Designing a minibinder for a Chlamydia H-like protein

A glycine, with no side chain to cover it, lies midway along a strand of the target and offers its backbone to a partner. The target is the lipoyl-binding domain of the glycine cleavage system H-like protein from Chlamydia pneumoniae. Every structure and binding effect described here comes from computation, and none is measured.

Target sequence: VVRLGLTEKMQKNLGAILHVDLPSVGSLCKEGEVLVILESSKSAIEVLSPVSGEVIDINLDLVDNPQKINEAPEGEGWLAVVR

Starting binder, 70 residues: PLILEQERYRLAAYPVEGGWDIILFRRGESEDAALFEIYIESDDGLSDEEIERIMRVYDRRAPRYERALQ

Modelled complex:
């Protein structure tokens, strides 16, 4: 079971996060496959799954509050949990 | 830290409390100019071998991150 997110340095490099595309809980992902898409003021970046498994949780607060990735990327701004 | 060094890219994985920070950057550049940097946490921990496997996943995808940050 792994939880993943951006580091503090990475969110600074990306700038303000404006939109987050999250996977569905219960879906299967494969290592190296796109898991989350982030849209910032500067670019869009694909966060690839580090492992193959099942998505067991996502941070739904980011749908309405994508700025939490900037405010606390390693706390409230977590992205997804894969088993 | 664990290091995966290739011709054009280098990955570094640093153990931190509860998990690992994984950094992808161009070989010869500072980690502060990372192309991609994430953290991975696990309640049961992640072995060095598991992290090395994960680093190879990102190594194979490194060019897409380089293009994304242009």
């Amino acid at each position: 079971v792994v939880r993943l997110g951006l580091t503090e340095k990475m969110q600074k490099n990306l700038g303000a996060i404006l939109h987050v595309d999250l996977p569905s809980v219960g879906s299967l992902c494969k290592e190296g496959e796109v898991l989350v898409i982030l849209e910032s003021s500067k670019s869009a970046i694909e966060v690839l799954s580090p492992v193959s498994g099942e998505v067991i949780d996502i941070n739904l607060d980011l749908v309405d509050n994508p700025q939490k990735i900037n405010e606390a990327p390693e706390g409230e701004g977590w992205l997804a949990v894969v088993r | 830290p664990l290091i995966l060094e290739q011709e054009r890219y280098r990955l570094a994985a640093y153990p931190v409390e509860g998990g690992w920070d994984i950094i992808l950057f161009r070989r010869g550049e500072s980690e502060d100019a990372a192309l991609f940097e994430i953290y991975i946490e696990s309640d049961d921990g992640l072995s060095d071998e598991e992290i090395e496997r994960i680093m190879r996943v990102y190594d194979r995808r490194a060019p897409r991150y380089e293009r994304a940050l242009q």

The binder's fourth strand pairs with the target strand carrying that glycine, Gly5, while its helix lies across target residues Ile45 to Val51. Each variant is made from the parent, the best design so far, and mutations always refer to the binder.

1. What does R61M do, given that binder Arg61 reaches from the helix to rest on target Leu48 and hydrogen-bond to the Gly32 backbone? Computed binding goes down, and the parent stays. Methionine touches both target residues but cannot donate the hydrogen bond, and binder Tyr39 loses some packing against the target strand. Which change matters is unclear.

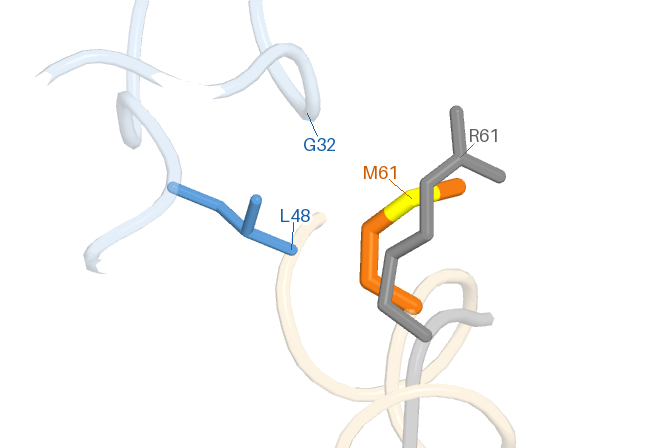
R61M beside target Gly32 and Leu48, with the old side chain gray, the new one orange and target residues blue. Dashes in these pictures mark polar contacts in a single prediction; a bond that most other predictions lack is treated as absent in the text.

2. Suppose that arginine becomes serine, R61S, alongside I22V and D43A, where binder Ile22 has no lasting target contact and Asp43 only grazes target Val1? The prediction is essentially unchanged, and none is kept. Ser61 merely brushes target Gly32 and Leu48, and neither Val22 nor Ala43 engages the target. The arginine's hydrogen bond therefore seems dispensable, at least in this company.

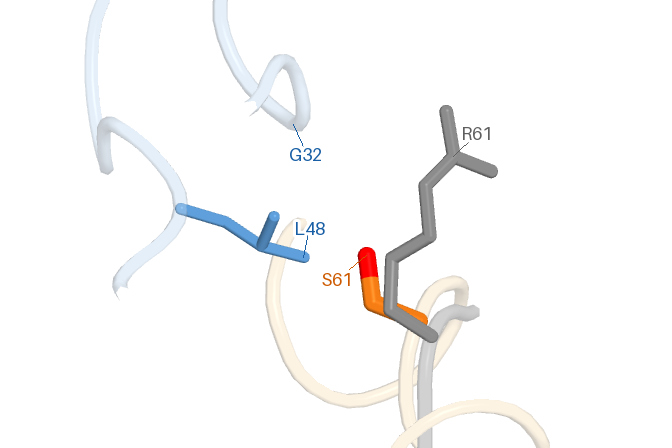
R61S with target Gly32 and Leu48.

3. How does R53H fare, when Arg53 on the binder helix forms a salt bridge with target Glu31? Computed binding holds about level, so arginine remains. Histidine lies against the same glutamate and hydrogen-bonds to it, plausibly trading one polar interaction for another of similar worth.

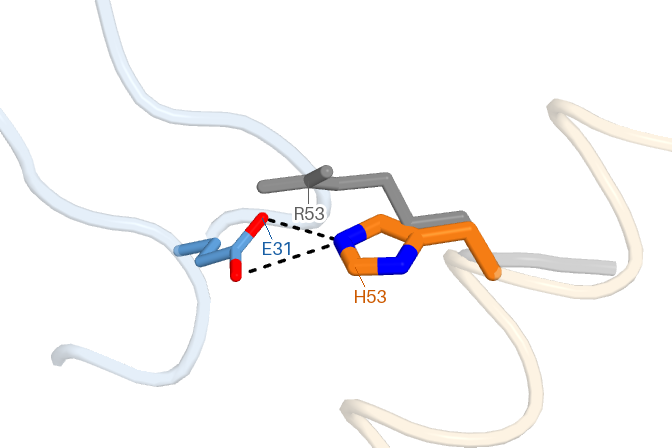
R53H with target Glu31.

4. What happens when E37D, I38V and Y39R rewrite the pairing strand? Binder Glu37 engages target Thr7, Lys9 and Met10, Ile38 covers Gly5, and Tyr39 spans Leu4 through Thr7, Pro73 and Glu74. The calculation disfavors the variant. Asp37 lacks the salt bridge to Lys9, Val38 shifts to Leu4, and Arg39 pairs with Glu74 but gives up most of the ring's packing. That lost surface may matter, though no single mutation can be blamed.

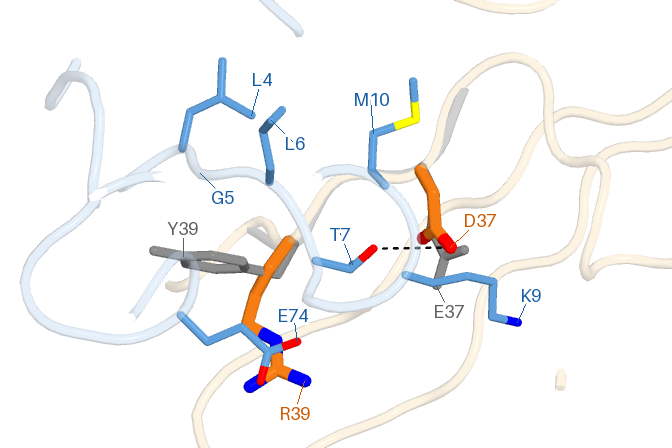
Y39R and E37D with target Leu4 through Thr7, Lys9, Met10 and Glu74.

5. And if E37D and Y39R come instead with D43P, at the loop position that skims target Val1? The result is a predicted tie, and the parent stands. Pro43 still only skims Val1, Arg39 again pairs with target Glu74, and Asp37 now reaches target Lys9. Keeping Ile38 or stiffening the loop could explain the difference from the previous variant, but the two cannot be separated.

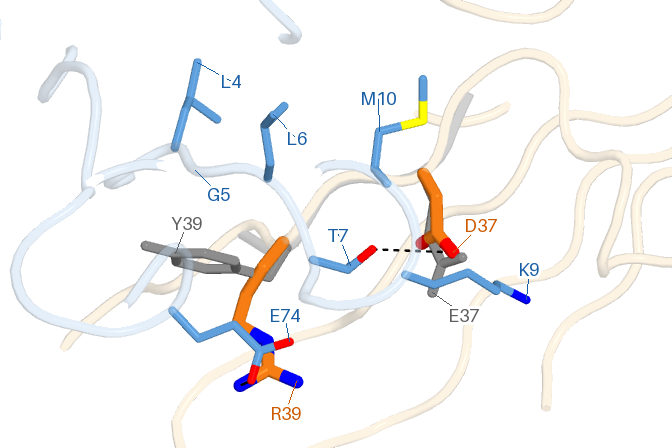
Y39R and E37D near target Gly5, Thr7, Lys9 and Glu74.

6. What of I40L, R61S and R64S together? Binder Ile40 sits against target Val2 and Pro50, Arg61 meets Gly32 and Leu48, and Arg64 forms a salt bridge with Glu46. Computed binding goes up, and all three mutations enter the parent. Leu40 adds target Leu4 to its contacts, the serines make little or no contact, and binder Leu69 settles against target Ile45. Leucine may fit the hydrophobic patch better, but the credit belongs to the set.

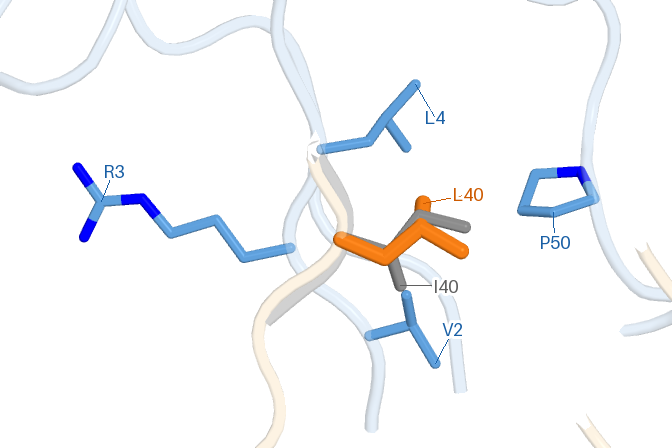
I40L with target Val2, Arg3, Leu4 and Pro50.

7. Where do E31A, L35V and E37Y lead? The binder's own Glu31, in a loop, has a backbone hydrogen bond with target Lys9; Leu35 grazes target Met10; and Glu37 bonds to Thr7 and pairs with Lys9. The predicted loss is large. Ala31 lets go, Val35 still grazes Met10, and Tyr37 lies over Thr7, Lys9 and Met10 with no salt bridge. Removing two acids near a lysine while adding a bulky ring may be too much at once.

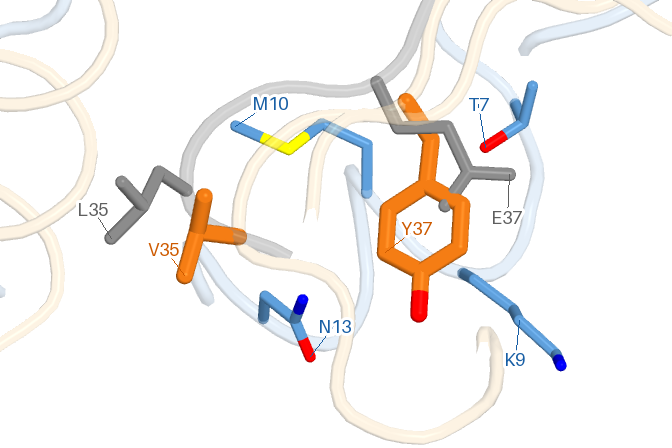
E37Y and L35V with target Thr7, Lys9, Met10 and Asn13.

8. What does E31Q alone do to that loop contact with target Lys9? It is disfavored by the calculation. Glutamine keeps the size but drops the charge, and it hardly reaches the lysine, while binder Glu37 also loses its salt bridge there. The loop's negative charge probably helps hold this region against Lys9.

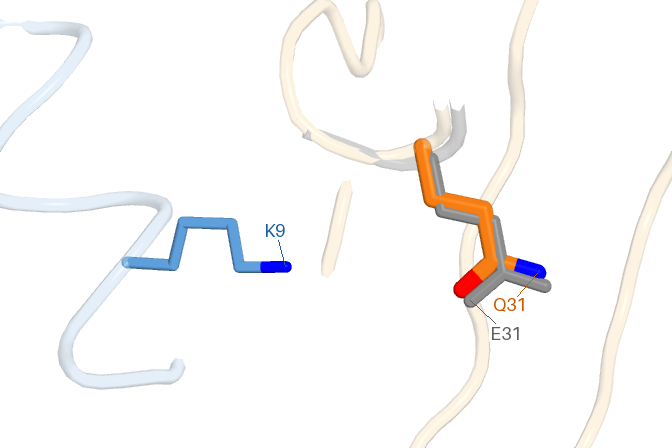
E31Q with target Lys9.

9. Binder Leu40 nestles among target Val2, Leu4 and Pro50, so how does that patch respond to L40W? Computed binding falls steeply. Tryptophan keeps Val2 and Leu4 but leaves Pro50, and farther along the strand binder Glu37 loses its hydrogen bond to target Thr7. The indole appears too large to fit without disturbing the paired strands.

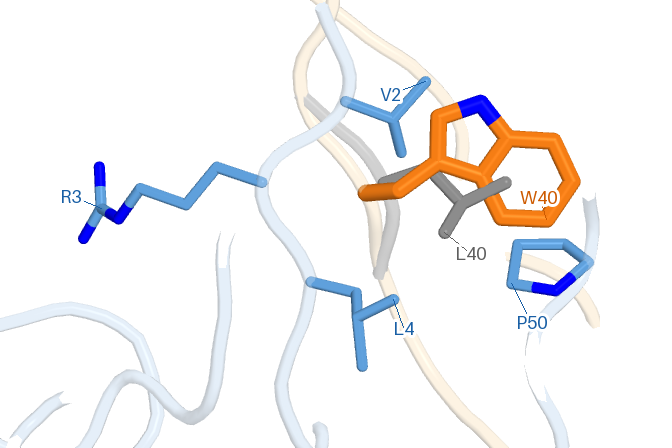
L40W with target Val2, Arg3, Leu4 and Pro50.

10. What does E37D do by itself, shortening the acid that touches target Thr7, Lys9 and Met10? It brings a predicted loss. Asp37 keeps the salt bridge and adds backbone hydrogen bonding with Thr7, yet binder Phe36, Ile38 and Tyr39 lose packing against target Val47, Gly5 and Pro73, respectively. Satisfying the shorter acid may pull its neighbors out of place.

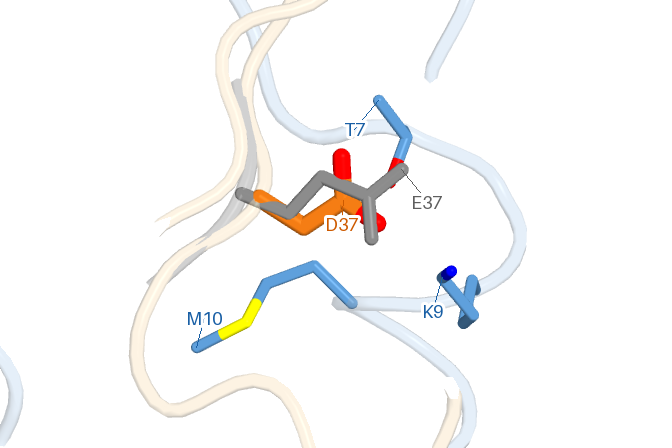
E37D with target Thr7, Lys9 and Met10.

11. How do three larger aromatics, F36Y, Y39W and A68W, compare with the parent? Binder Phe36 rests on target Ile45 and Val47, Tyr39 spans the strand around Gly5, and Ala68 lightly meets Ser43 through Ile45. Computed binding drops. Tyr36 bonds to the target's Leu48 backbone, Trp39 extends to Arg3 and Trp78, and Trp68 leans on Ala44 and Glu46. Meanwhile binder Ile38 and Leu40 slip off target Gly5 and Pro50, suggesting that the new contacts come at the expense of the existing fit.

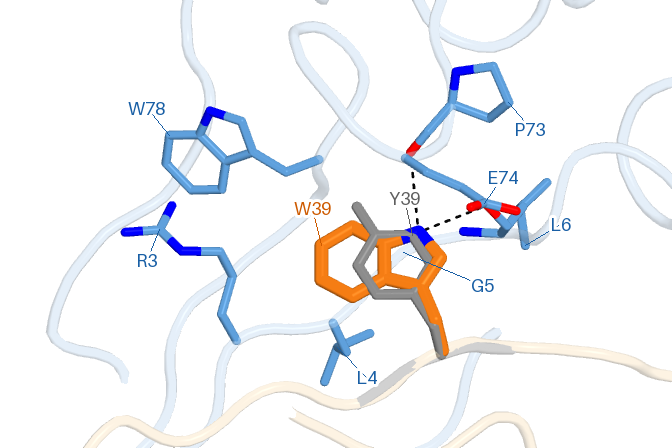
Y39W with target Arg3 through Leu6, Pro73, Glu74 and Trp78.

12. What about Y39R alone, replacing the ring that covers target Leu4 through Thr7, touches Glu74 and bonds to the Pro73 backbone? The calculation disfavors it. Arg39 retains the backbone pairing with Gly5 and gains a salt bridge to Glu74, but the broad packing is gone. A charge pair seems a poor exchange for the ring, although the other mutations in variant 5 apparently mask the cost.

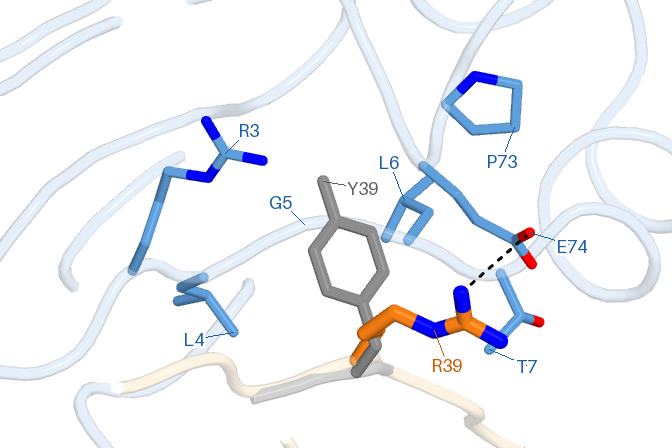
Y39R with target Arg3 through Thr7, Pro73 and Glu74.

13. What follows when that same ring is removed by Y39S, together with V57S and Y58W? On the binder helix, Val57 touches target Glu31, while Tyr58 lies on Leu48 and Pro50 and bonds to the Leu48 backbone. A large predicted loss follows. Ser39 keeps the Gly5 pairing but lies only against Glu74, Ser57 still meets Glu31, and Trp58 retains only Pro50. Weakening strand and helix contacts together is the likely cause.

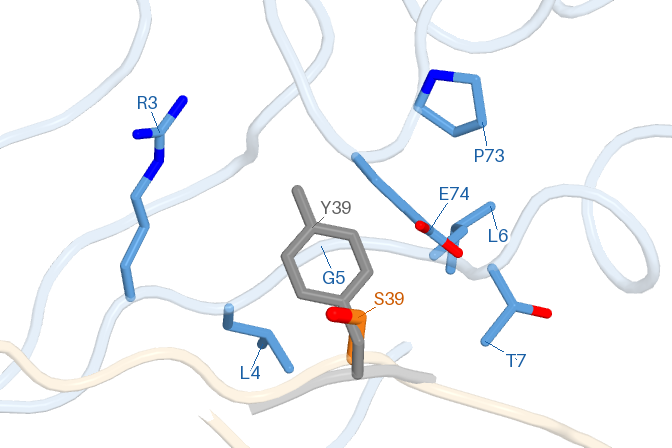
Y39S with target Arg3 through Thr7, Pro73 and Glu74.

14. Near the end of the binder helix, Leu69 leans on target Ile45; what does L69M change? The calculation favors it, and it joins the parent. Met69 keeps Ile45 and also reaches Met10 and Leu14 on the target helix. Its longer, unbranched side chain presumably bends into a hydrophobic patch that leucine cannot span.

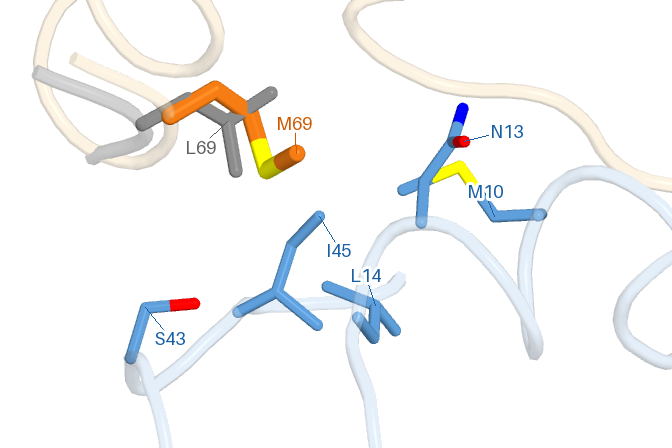
L69M with target Met10, Asn13, Leu14, Ser43 and Ile45.

15. Valine is at home in strands, so how does F36V do where the binder's phenyl ring meets target Ile45 and Val47? Computed binding goes down sharply. Val36 makes only glancing contact with Met10 and Ile45, and binder Met69 loses target Met10. A short side chain branched close to the backbone probably leaves this space underfilled.

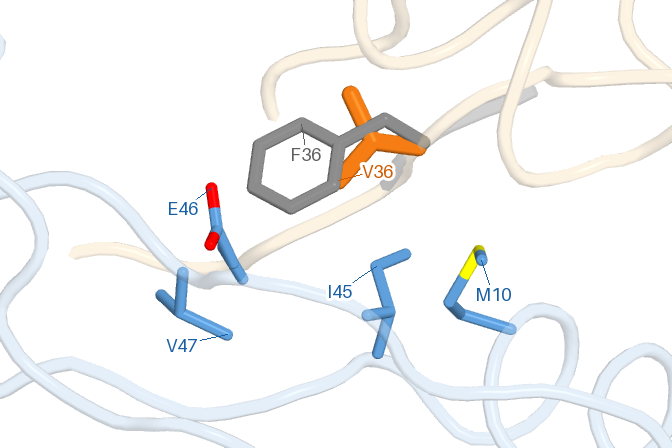
F36V with target Met10, Ile45, Glu46 and Val47.

16. What comes of I22V, I38V and M69L, when binder Ile22 makes no stable contact, Ile38 covers target Gly5, and Met69 spans Met10, Leu14 and Ile45? The variant is strongly disfavored by the calculation. Val22 stays out of contact, Val38 moves to target Leu4, and Leu69 scarcely reaches Ile45. Undoing the methionine likely explains part of the loss, and the valines may add to it.

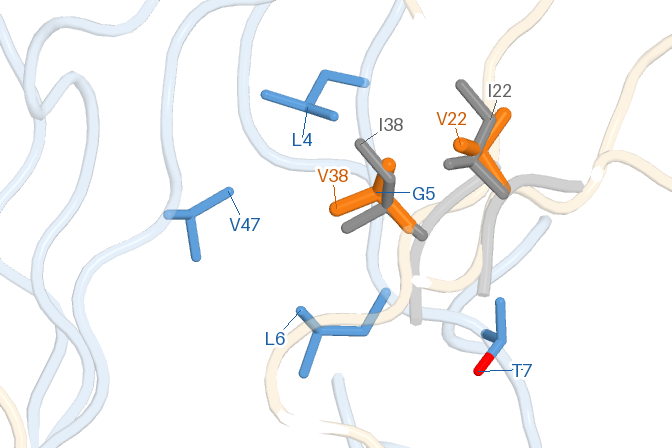
I38V and I22V with target Leu4 through Thr7 and Val47.

17. Binder Ala68 only brushes target Ser43 and Ala44, so what does the longer side chain of A68Q bring? There is no clear predicted change, and alanine stays. Gln68 lies along target Ile45 and Glu46 and bonds to the Glu46 backbone, while binder Phe36 loses Ile45. The gains and losses may simply cancel.

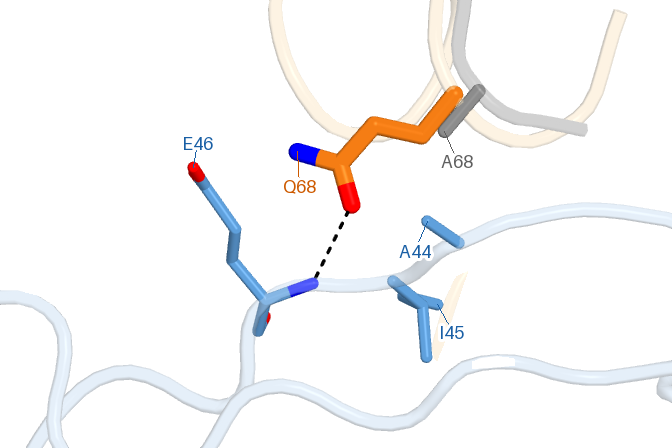
A68Q with target Ala44, Ile45 and Glu46.

18. How does F36L fare at the ring that rests on target Ile45 and Val47? Computed binding stays about the same, and phenylalanine is retained. Leu36 only skims target Met10 and Ile45, much as valine does, so these contacts do not explain why the two differ. Leucine's extra length may better support its neighbors, since binder Met69 keeps Met10 here.

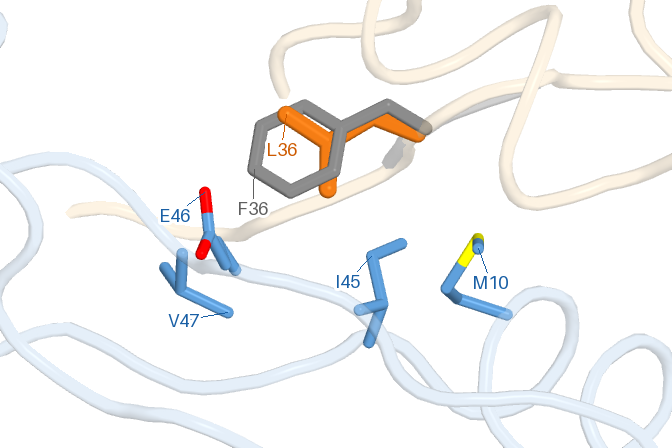
F36L with target Met10, Ile45, Glu46 and Val47.

19. What does E37S do, given that binder Glu37 bonds to target Thr7, touches Met10 and forms a salt bridge with Lys9? It yields a predicted gain and is kept. Ser37 gives up the salt bridge, holds Thr7 and Met10, and adds backbone pairing with Thr7, while binder Ala34 moves against Lys9. Aspartate and tyrosine also make that pairing, so serine's advantage may be that it does so without dislodging binder Phe36 and Ile38.

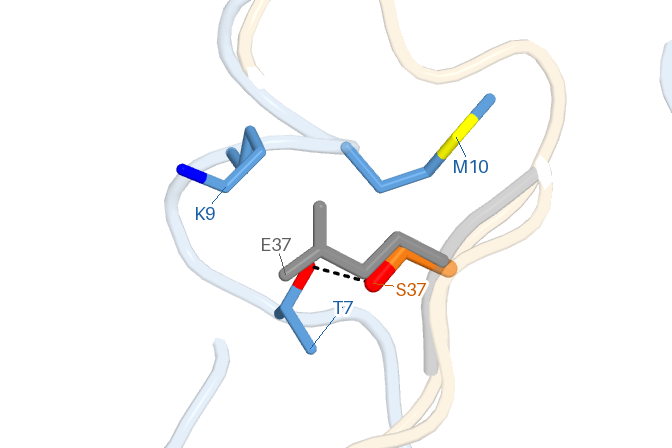
E37S with target Thr7, Lys9 and Met10.

Variant 19 is the best design overall. It carries E37S, I40L, R61S, R64S and L69M, and its computed binding is far better than that of the start.

Final binder: PLILEQERYRLAAYPVEGGWDIILFRRGESEDAALFSIYLESDDGLSDEEIERIMRVYDRSAPSYERAMQ

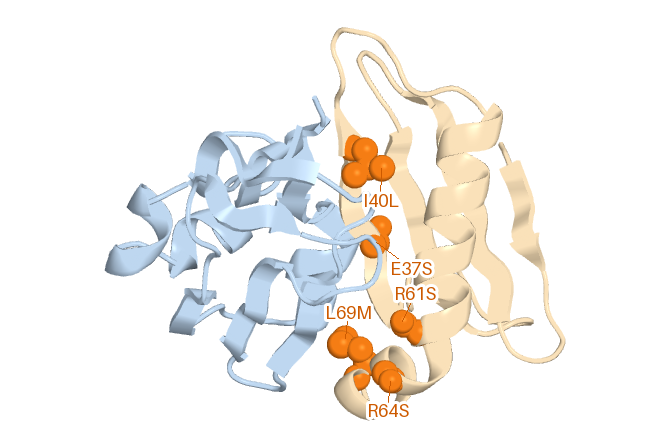
The whole final complex, with the target pale blue, the binder pale orange and side chains that differ from the start as orange spheres.

What, then, does this target want? The predictions favor a binder strand whose backbone pairs with target Arg3, Gly5 and Thr7. Along it they prefer phenylalanine or leucine at position 36, a small hydrogen-bonding serine at 37, tyrosine at 39 reaching toward target Pro73 and Glu74, and a medium aliphatic residue at 40 against Val2 and Pro50. Isoleucine stays at 38, though it is never tested alone, and the acid at binder position 31 is preferred to its amide.

On the helix, the favored design keeps Tyr58 and Tyr65, which cover target Leu48 and hydrogen-bond to the target backbone, and places a flexible methionine at 69 among Met10, Leu14 and Ile45. The arginines at 61 and 64 appear replaceable by serine. The calculation argues against valine at 36, aspartate at 37, loss of the ring at 39, tryptophan at 40 and methionine at 61. Across these variants, an added salt bridge or a larger side chain tends to bring no predicted gain when the neighboring residues lose their packing.